# Fitting a minibinder to a Bacillus NUDIX hydrolase

The surface this binder covered, on a NUDIX hydrolase from Bacillus, was a patch of strands flanked by loops. It offered hydrophobic side chains, charged groups and exposed backbone to a helical minibinder of 65 residues.

Target sequence: MNNATNFHRALGVYGICSENNNILVIDKIKGPYRNRYDLPGGSLEDGEALLAGLHREIKEETGLNVTVVKQVGTIDFQFPSKFKEYIHVHHIAVLYFVERCGGEFKVPEQFGEQDSLGARWIPIESITEDNSSQLVCSAVEWLKTNELPLEVKKYETWTVKNSF

Starting binder: MSVHSFDKFVLKILEKNGEQKLYNELMDARLRMVNELEEHPELKDEIFDKYFSKAMEIYEEFLAQ

Predicted structure:
């Protein structure tokens, strides 16, 4: 059964970049992951291929150029979140494992007033469900176990944090 | 004062020492400052004063380690 009017379907491409037991994340200031770490990435522009969108989003959000090592897989979540006429989000994430190959890490003053406020390297061991999006949590689990969930993760409740 | 001014101040600190722990603590403070500015725009001068002081405190504590 298609419930499109009840679910905002959000599809995006995201990068998992790990160095020295740290993961590359961005700070979210808007949306359901506000005040949580998230993976660099996002929605495709009209007509944009997956890898083009991935490179563009990572460059925009972090300043880095990356080499794509492989597509890790696709995961999805469903959770309550109010947006226009929708009361739920169905977030579909295509995940790629990437490695830094150049670019200049953006400085704080270069970040815009959008969904993210900056990029950082965070120790993998400090990642929790409270401080991170499900994307980051899944990425950390994949880095440890080489596994992604096959089933959608459904949340009965979702708390958007008002503070970091 | 503005978020841009705060960011330039933070960058001056980081040019002297770009350690990841220091960077992350300064970014935590930055995020908290932005949240407070959105919630209480009428208190912007007080919020900026608070977070400029906090950033310097973070740096001084880092140097004392």
């Amino acid at each position: 059964m298609n419930n499109a009017t009840n679910f905002h379907r959000a599809l995006g491409v995201y990068g998992i970049c790990s160095e020295n037991n740290n993961i590359l994340v961005i700070d979210k200031i808007k949306g359901p992951y506000r005040n949580r770490y998230d993976l660099p990435g996002g929605s495709l522009e009209d007509g944009e291929a997956l890898l083009a969108g991935l490179h563009r989003e990572i460059k925009e959000e972090t300043g880095l150029n990356v080499t794509v090592v492989k597509q890790v897989g696709t995961i999805d979540f469903q959770f309550p979140s109010k947006f226009k006429e929708y009361i739920h989000v169905h977030h579909i994430a295509v995940l790629y494992f990437v490695e830094r190959c150049g670019g200049e890490f953006k400085v704080p003053e270069q970040f815009g007033e959008q969904d993210s406020l900056g990029a950082r390297w965070i120790p993998i061991e400090s990642i929790t469900e409270d401080n991170s999006s499900q994307l980051v949590c899944s990425a950390v689990e994949w880095l440890k176990t080489n596994e992604l969930p096959l089933e959608v993760k459904k949340y009965e409740t979702w708390t958007v944090k008002n503070s970091f | 004062m503005s978020v841009h001014s705060f960011d330039k101040f933070v960058l001056k600190i980081l040019e002297k020492n770009g350690e990841q722990k220091l960077y992350n603590e300064l970014m935590d403070a930055r995020l908290r400052m932005v949240n407070e500015l959105e919630e209480h725009p009428e208190l912007k001068d007080e919020i900026f004063d608070k977070y400029f002081s906090k950033a310097m405190e973070i740096y001084e504590e880092f140097l004392a380690q």

Every structure here was modeled, and every verdict on binding was predicted from the modeled interface rather than measured. Each round mutated the parent sequence, meaning the best design up to that point. Mutated positions always belong to the binder, and the residues they touch belong to the target.

## Round 1: Positions 8 and 11

The mutations were K to N at position 8 and L to H at position 11. K8 had grazed target E109, while L11 rested against V107 and E109. The predicted effect was negative. N8 made no lasting contact, and H11 kept only V107. Reduced contact with this loop may explain the result, though neither mutation was tested alone.

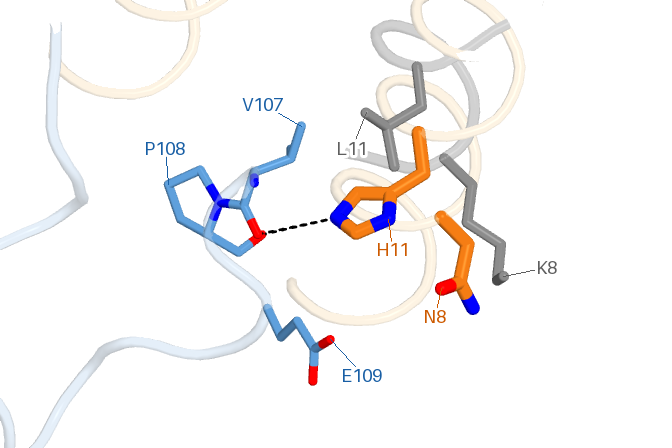
K to N at position 8 and L to H at position 11, with old side chains gray, new ones orange, and target V107, P108 and E109 blue. The close-ups each come from a single predicted structure, whose polar contacts are dashed; a bond that most other predictions lack is treated as absent in the text.

## Round 2: Position 23

Y to I at position 23 replaced a ring that lay against target F105 and R120 and hydrogen-bonded to the A119 backbone. This was expected to reduce affinity greatly. Isoleucine held none of those contacts, probably because it lacked tyrosine's reach, flat face and hydroxyl.

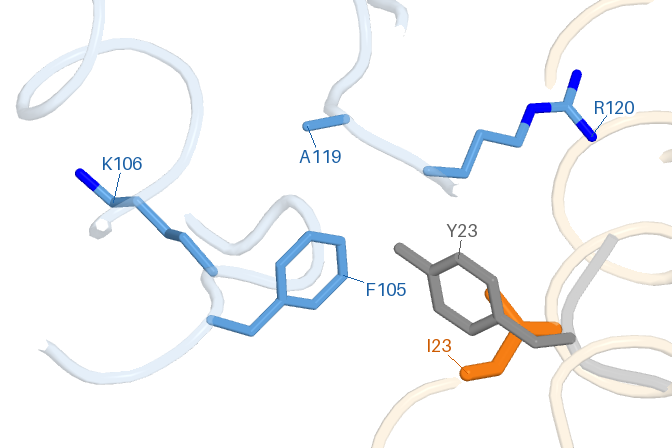
Y to I at position 23, with target F105, A119 and R120.

## Round 3: Positions 4 and 53

H to F at position 4 came with S to P at position 53. H4 had brushed target E109, and S53, in the third helix, had no stable partner. The pair was expected to enhance affinity and entered the parent sequence. F4 met target F111, while P53 stayed off the interface. Aromatic packing was a plausible cause, but the proline may also have contributed.

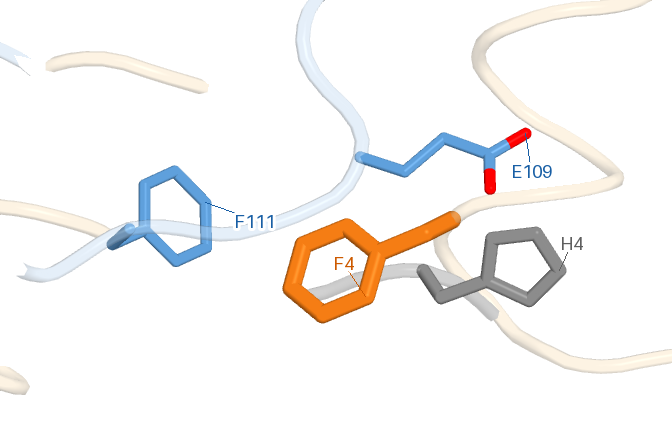
H to F at position 4, with target E109 and F111.

## Round 4: Position 31

L to N at position 31 altered a second-helix residue nestled among target D27, L117 and F164. The predicted effect was strongly negative. Asparagine kept those neighbors and added a hydrogen bond to D27, but binder R30 lost its hold on L117. The new bond probably could not repay the cost of burying a polar amide.

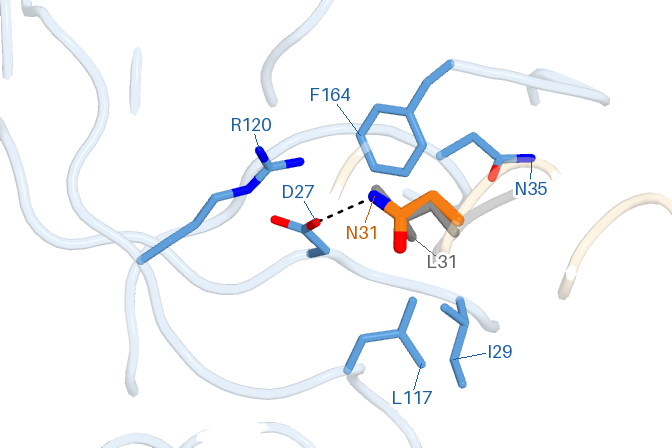
L to N at position 31, with target D27, L117 and F164.

## Round 5: Positions 4 and 16

This round combined F to Y at position 4 with K to I at position 16. F4 had leaned on target F111, and K16 had skimmed E104. Together they were expected to reduce affinity. Neither new residue made steady contact, and binder K8 lost its salt bridge to E109. The added hydroxyl may have displaced the ring, but the two effects could not be separated.

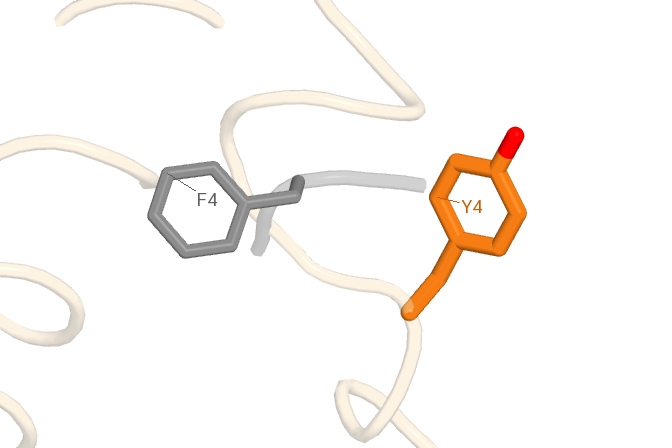
F to Y at position 4, with the old binder overlaid on the new pose and no target residue near enough to draw.

## Round 6: Position 15

E to Q at position 15 removed the charge from a first-helix residue lying against target F105. Predicted affinity was essentially unchanged, and the parent sequence stayed. Glutamine kept the F105 contact, suggesting that this packing did not need a negative charge.

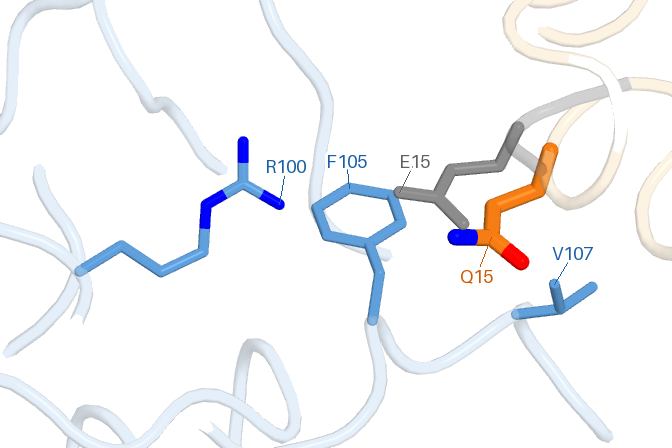
E to Q at position 15, with target R100, F105 and V107.

## Round 7: Position 43

L to K at position 43 changed a loop residue with no lasting target contact. The predicted effect was positive, and the mutation was carried forward. K43 also stayed clear of the target, although binder F4 gained contact with Q110 and binder E15 formed a hydrogen bond to the F105 backbone. The contacts did not reveal how lysine brought this about.

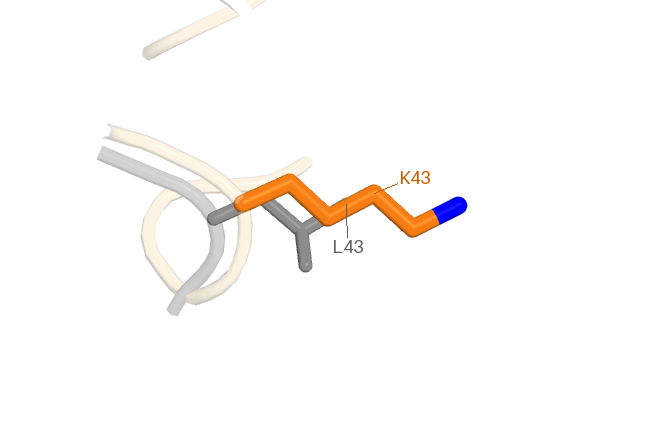
L to K at position 43, with no target residue near enough to draw.

## Round 8: Position 15

E to R at position 15 reversed the charge of the residue that touched target F105 and bonded to its backbone. The swap was expected to reduce affinity. Arginine kept both interactions and added a salt bridge to E104, but binder F4 left Q110 and binder R30 lost its bond to the L117 backbone. Those losses may have outweighed the local gain.

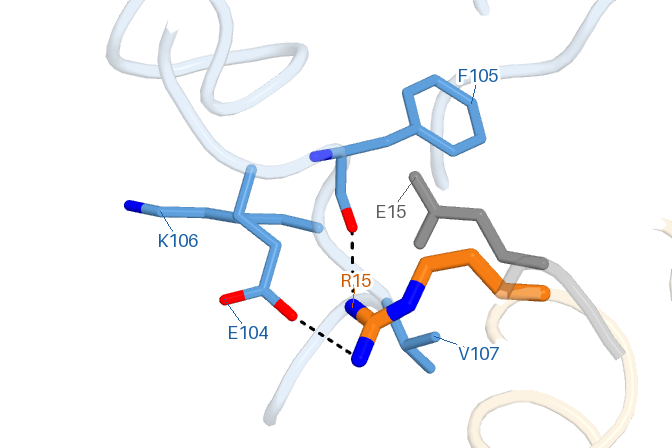
E to R at position 15, with target E104, F105 and V107.

## Round 9: Position 38

E to D at position 38 shortened a side chain that only just reached target R34. The predicted effect was neutral, so glutamate stayed. Aspartate formed a salt bridge with R34, perhaps too exposed to water to add much.

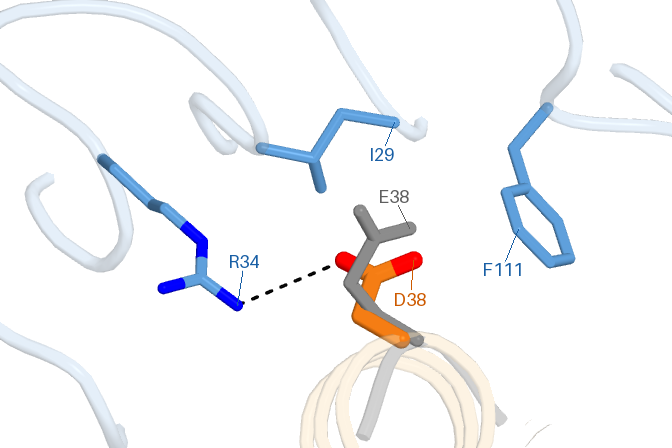
E to D at position 38, with target I29, R34 and F111.

## Round 10: Position 35

Next came N to M at position 35, where the binder's asparagine hydrogen-bonded to R34 and the target's own N35. A large drop in affinity was predicted. Methionine settled against target I29, R34 and N35 without those bonds, suggesting that nonpolar contact was a poor substitute.

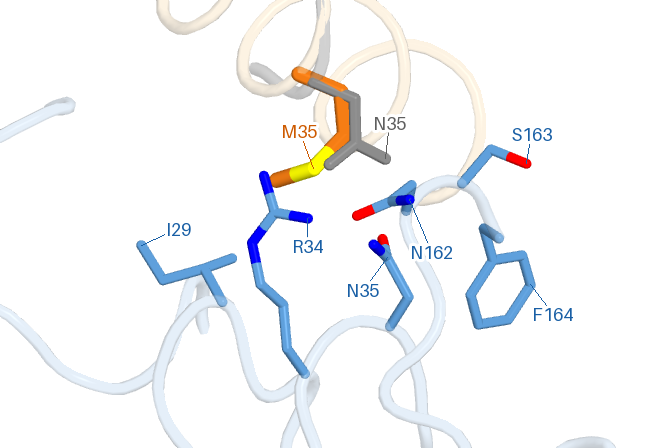
N to M at position 35, with target I29, R34 and N35.

## Round 11: Positions 30 and 35

R to A at position 30 accompanied N to A at position 35. R30 had bonded to the backbone of target P108 and L117, and the asparagine to target R34 and N35. The pair was expected to reduce affinity sharply. A30 touched F111, while A35 merely grazed N162. Losing hydrogen bonds at both sites was the likely cause, in unknown proportions.

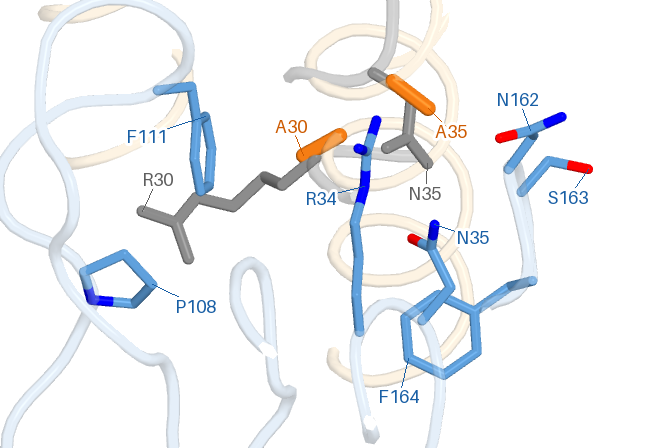
R to A at position 30 and N to A at position 35, with target R34, N35, P108 and F111.

## Round 12: Positions 28 and 35

The mutations were D to S at position 28 and N to S at position 35. D28 had formed a salt bridge with target R120 and touched F164, while the asparagine bonded to target R34 and N35. The predicted effect was heavily negative. S28 made only a hydrogen bond to R120, and S35 scarcely reached N162. Serine was probably too short to stand in at one or both sites.

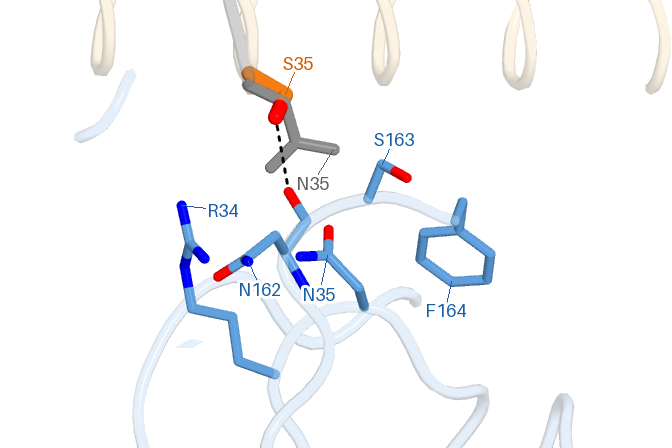
N to S at position 35, with target R34, N35 and N162.

## Round 13: Position 27

M to F at position 27 put a ring where methionine had fitted against target G118 and R120. This was expected to reduce affinity substantially. Phenylalanine additionally reached target D27 and L117, but binder Y23 parted from F105, and binder E15 and R30 lost bonds to the target backbone. The rigid ring may have pushed its neighbors out of place.

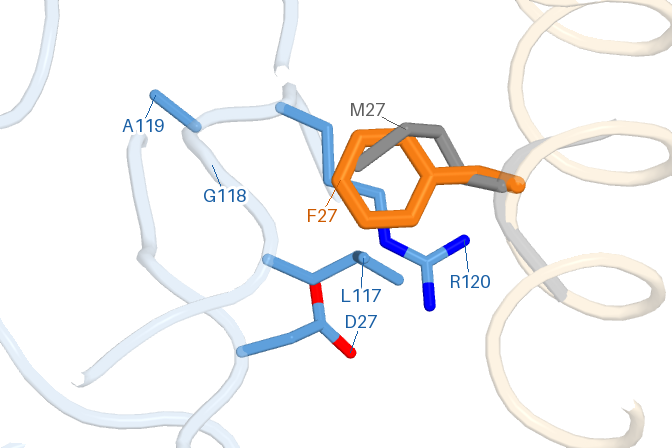
M to F at position 27, with target D27, L117, G118 and R120.

## Round 14: Position 35

N to Y at position 35 replaced the amide bonded to target R34 and N35. Predicted affinity fell steeply. Tyrosine touched both residues but hydrogen-bonded only to target N35. Its bulk apparently could not reproduce asparagine's compact bonding geometry.

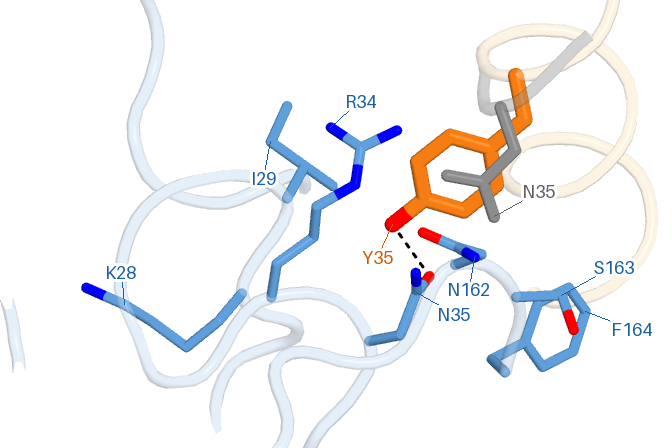
N to Y at position 35, with target I29, R34 and N35.

## Round 15: Position 38

E to I at position 38 removed the acid that brushed target R34. The predicted effect was negative. Isoleucine made only glancing contact with I29 and R34, and binder Y23 lost its packing against F105. Since aspartate had been tolerated, a negative charge near R34 may have mattered.

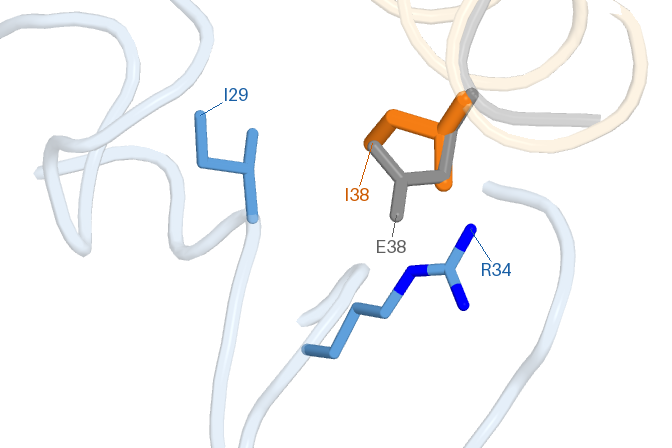
E to I at position 38, with target I29 and R34.

## Round 16: Position 11

L to V at position 11 trimmed a side chain resting on target V107. The mutation was expected to reduce affinity. Valine still touched V107, but binder E15 and R30 lost their bonds to the F105 and L117 backbone. The shorter side chain may have shifted how the binder sat.

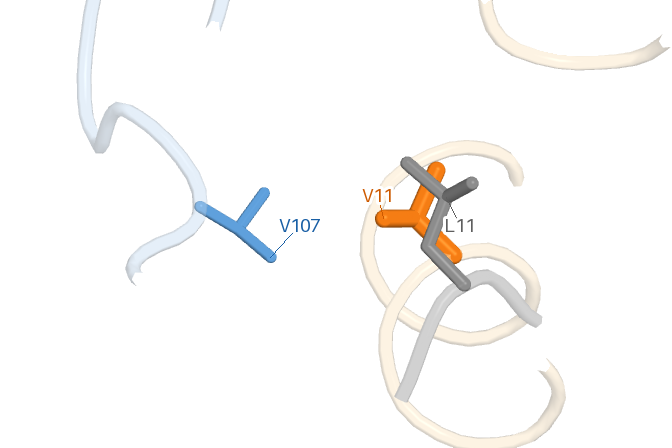
L to V at position 11, with target V107.

## Round 17: Positions 4 and 15

F to H at position 4 was paired with E to D at position 15. F4 had contacted target Q110, and E15 had engaged F105. The predicted effect was large and negative. Neither replacement held a steady contact, and binder K8 let go of V107 and E109, suggesting that the pair loosened much of the first helix's grip.

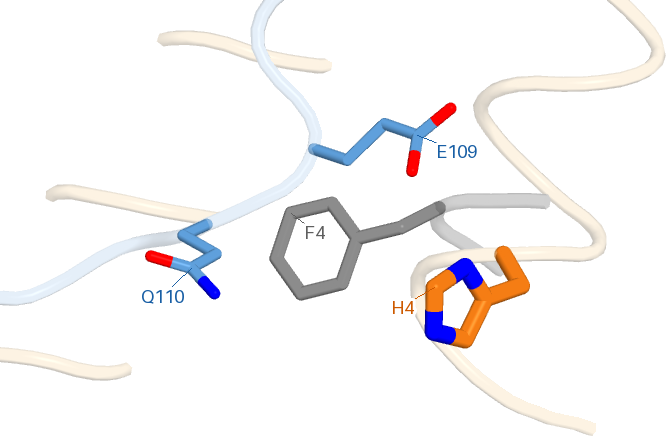
F to H at position 4, with target E109 and Q110.

## Round 18: Position 27

M to K at position 27 introduced a charge where methionine met target G118 and R120. Lower affinity was predicted. Lysine kept R120, formed a salt bridge with target D27 and bonded to the L117 backbone, while binder R30 lost its own bond there. The two may have competed for that site.

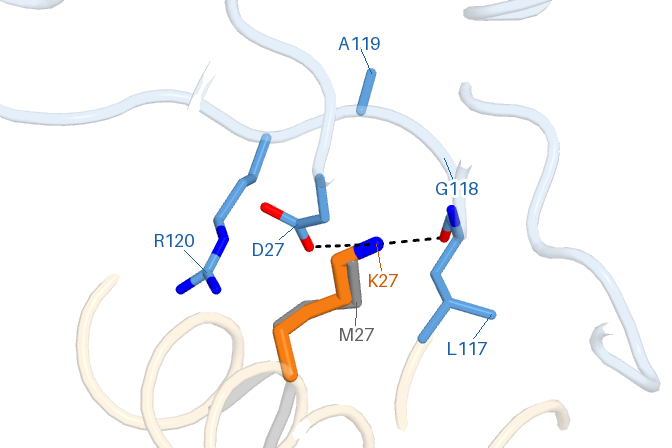
M to K at position 27, with target D27, L117, G118 and R120.

## Round 19: Position 15

E to K at position 15 exchanged the acid beside target F105 for a base. This was expected to reduce affinity. Lysine preserved the F105 interactions and reached V107, but binder K8 lost V107 and binder R30 lost its L117 bond. As with arginine, a long positive side chain seemed to unsettle other contacts.

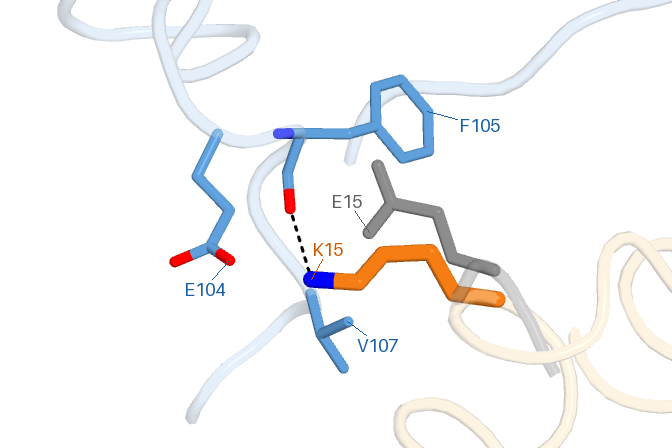
E to K at position 15, with target E104, F105 and V107.

## The final design

The best design, from round 7, carried H to F at position 4, L to K at position 43 and S to P at position 53. Together these were expected to enhance affinity greatly over the start, and the interface was modeled with confidence.

Final binder: MSVFSFDKFVLKILEKNGEQKLYNELMDARLRMVNELEEHPEKKDEIFDKYFPKAMEIYEEFLAQ

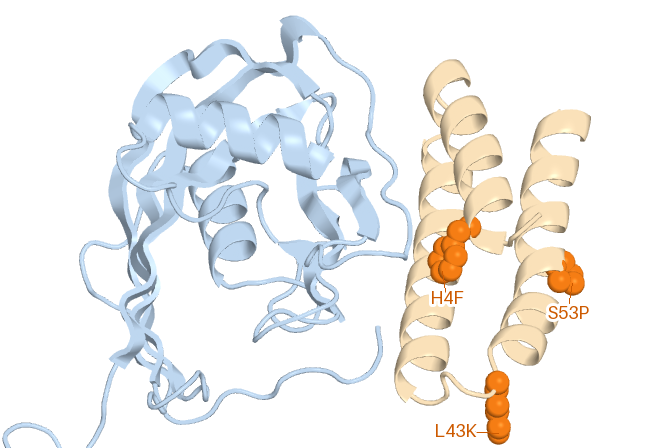
The final complex, with the target pale blue, the binder pale orange and side chains that differ from the start as orange spheres.

## What this target wants from a binder

The predictions favored an interface centered on the binder's second helix: tyrosine at 23 against target F105 and R120, flexible methionine at 27 over G118, hydrophobic leucine at 31 against L117 and F164, and asparagine at 35 bonding to target R34 and N35. Binder D28, salt-bridged to R120, and binder R30, bonded to target backbone, also looked worth keeping, though each was changed only alongside position 35. Either acid suited position 38.

On the first helix, the models preferred leucine at 11 against target V107 and glutamate or glutamine at 15 against F105. Phenylalanine at 4 appeared favorable but was never tested alone. Away from the interface, lysine was preferred to leucine at 43.

The predictions argued against a ring or positive charge at 27, a polar amide at 31, positive charge at 15, and shorter branched side chains at 11, 23 or 38. Extra contacts did not by themselves raise predicted affinity, particularly when existing ones were lost in exchange.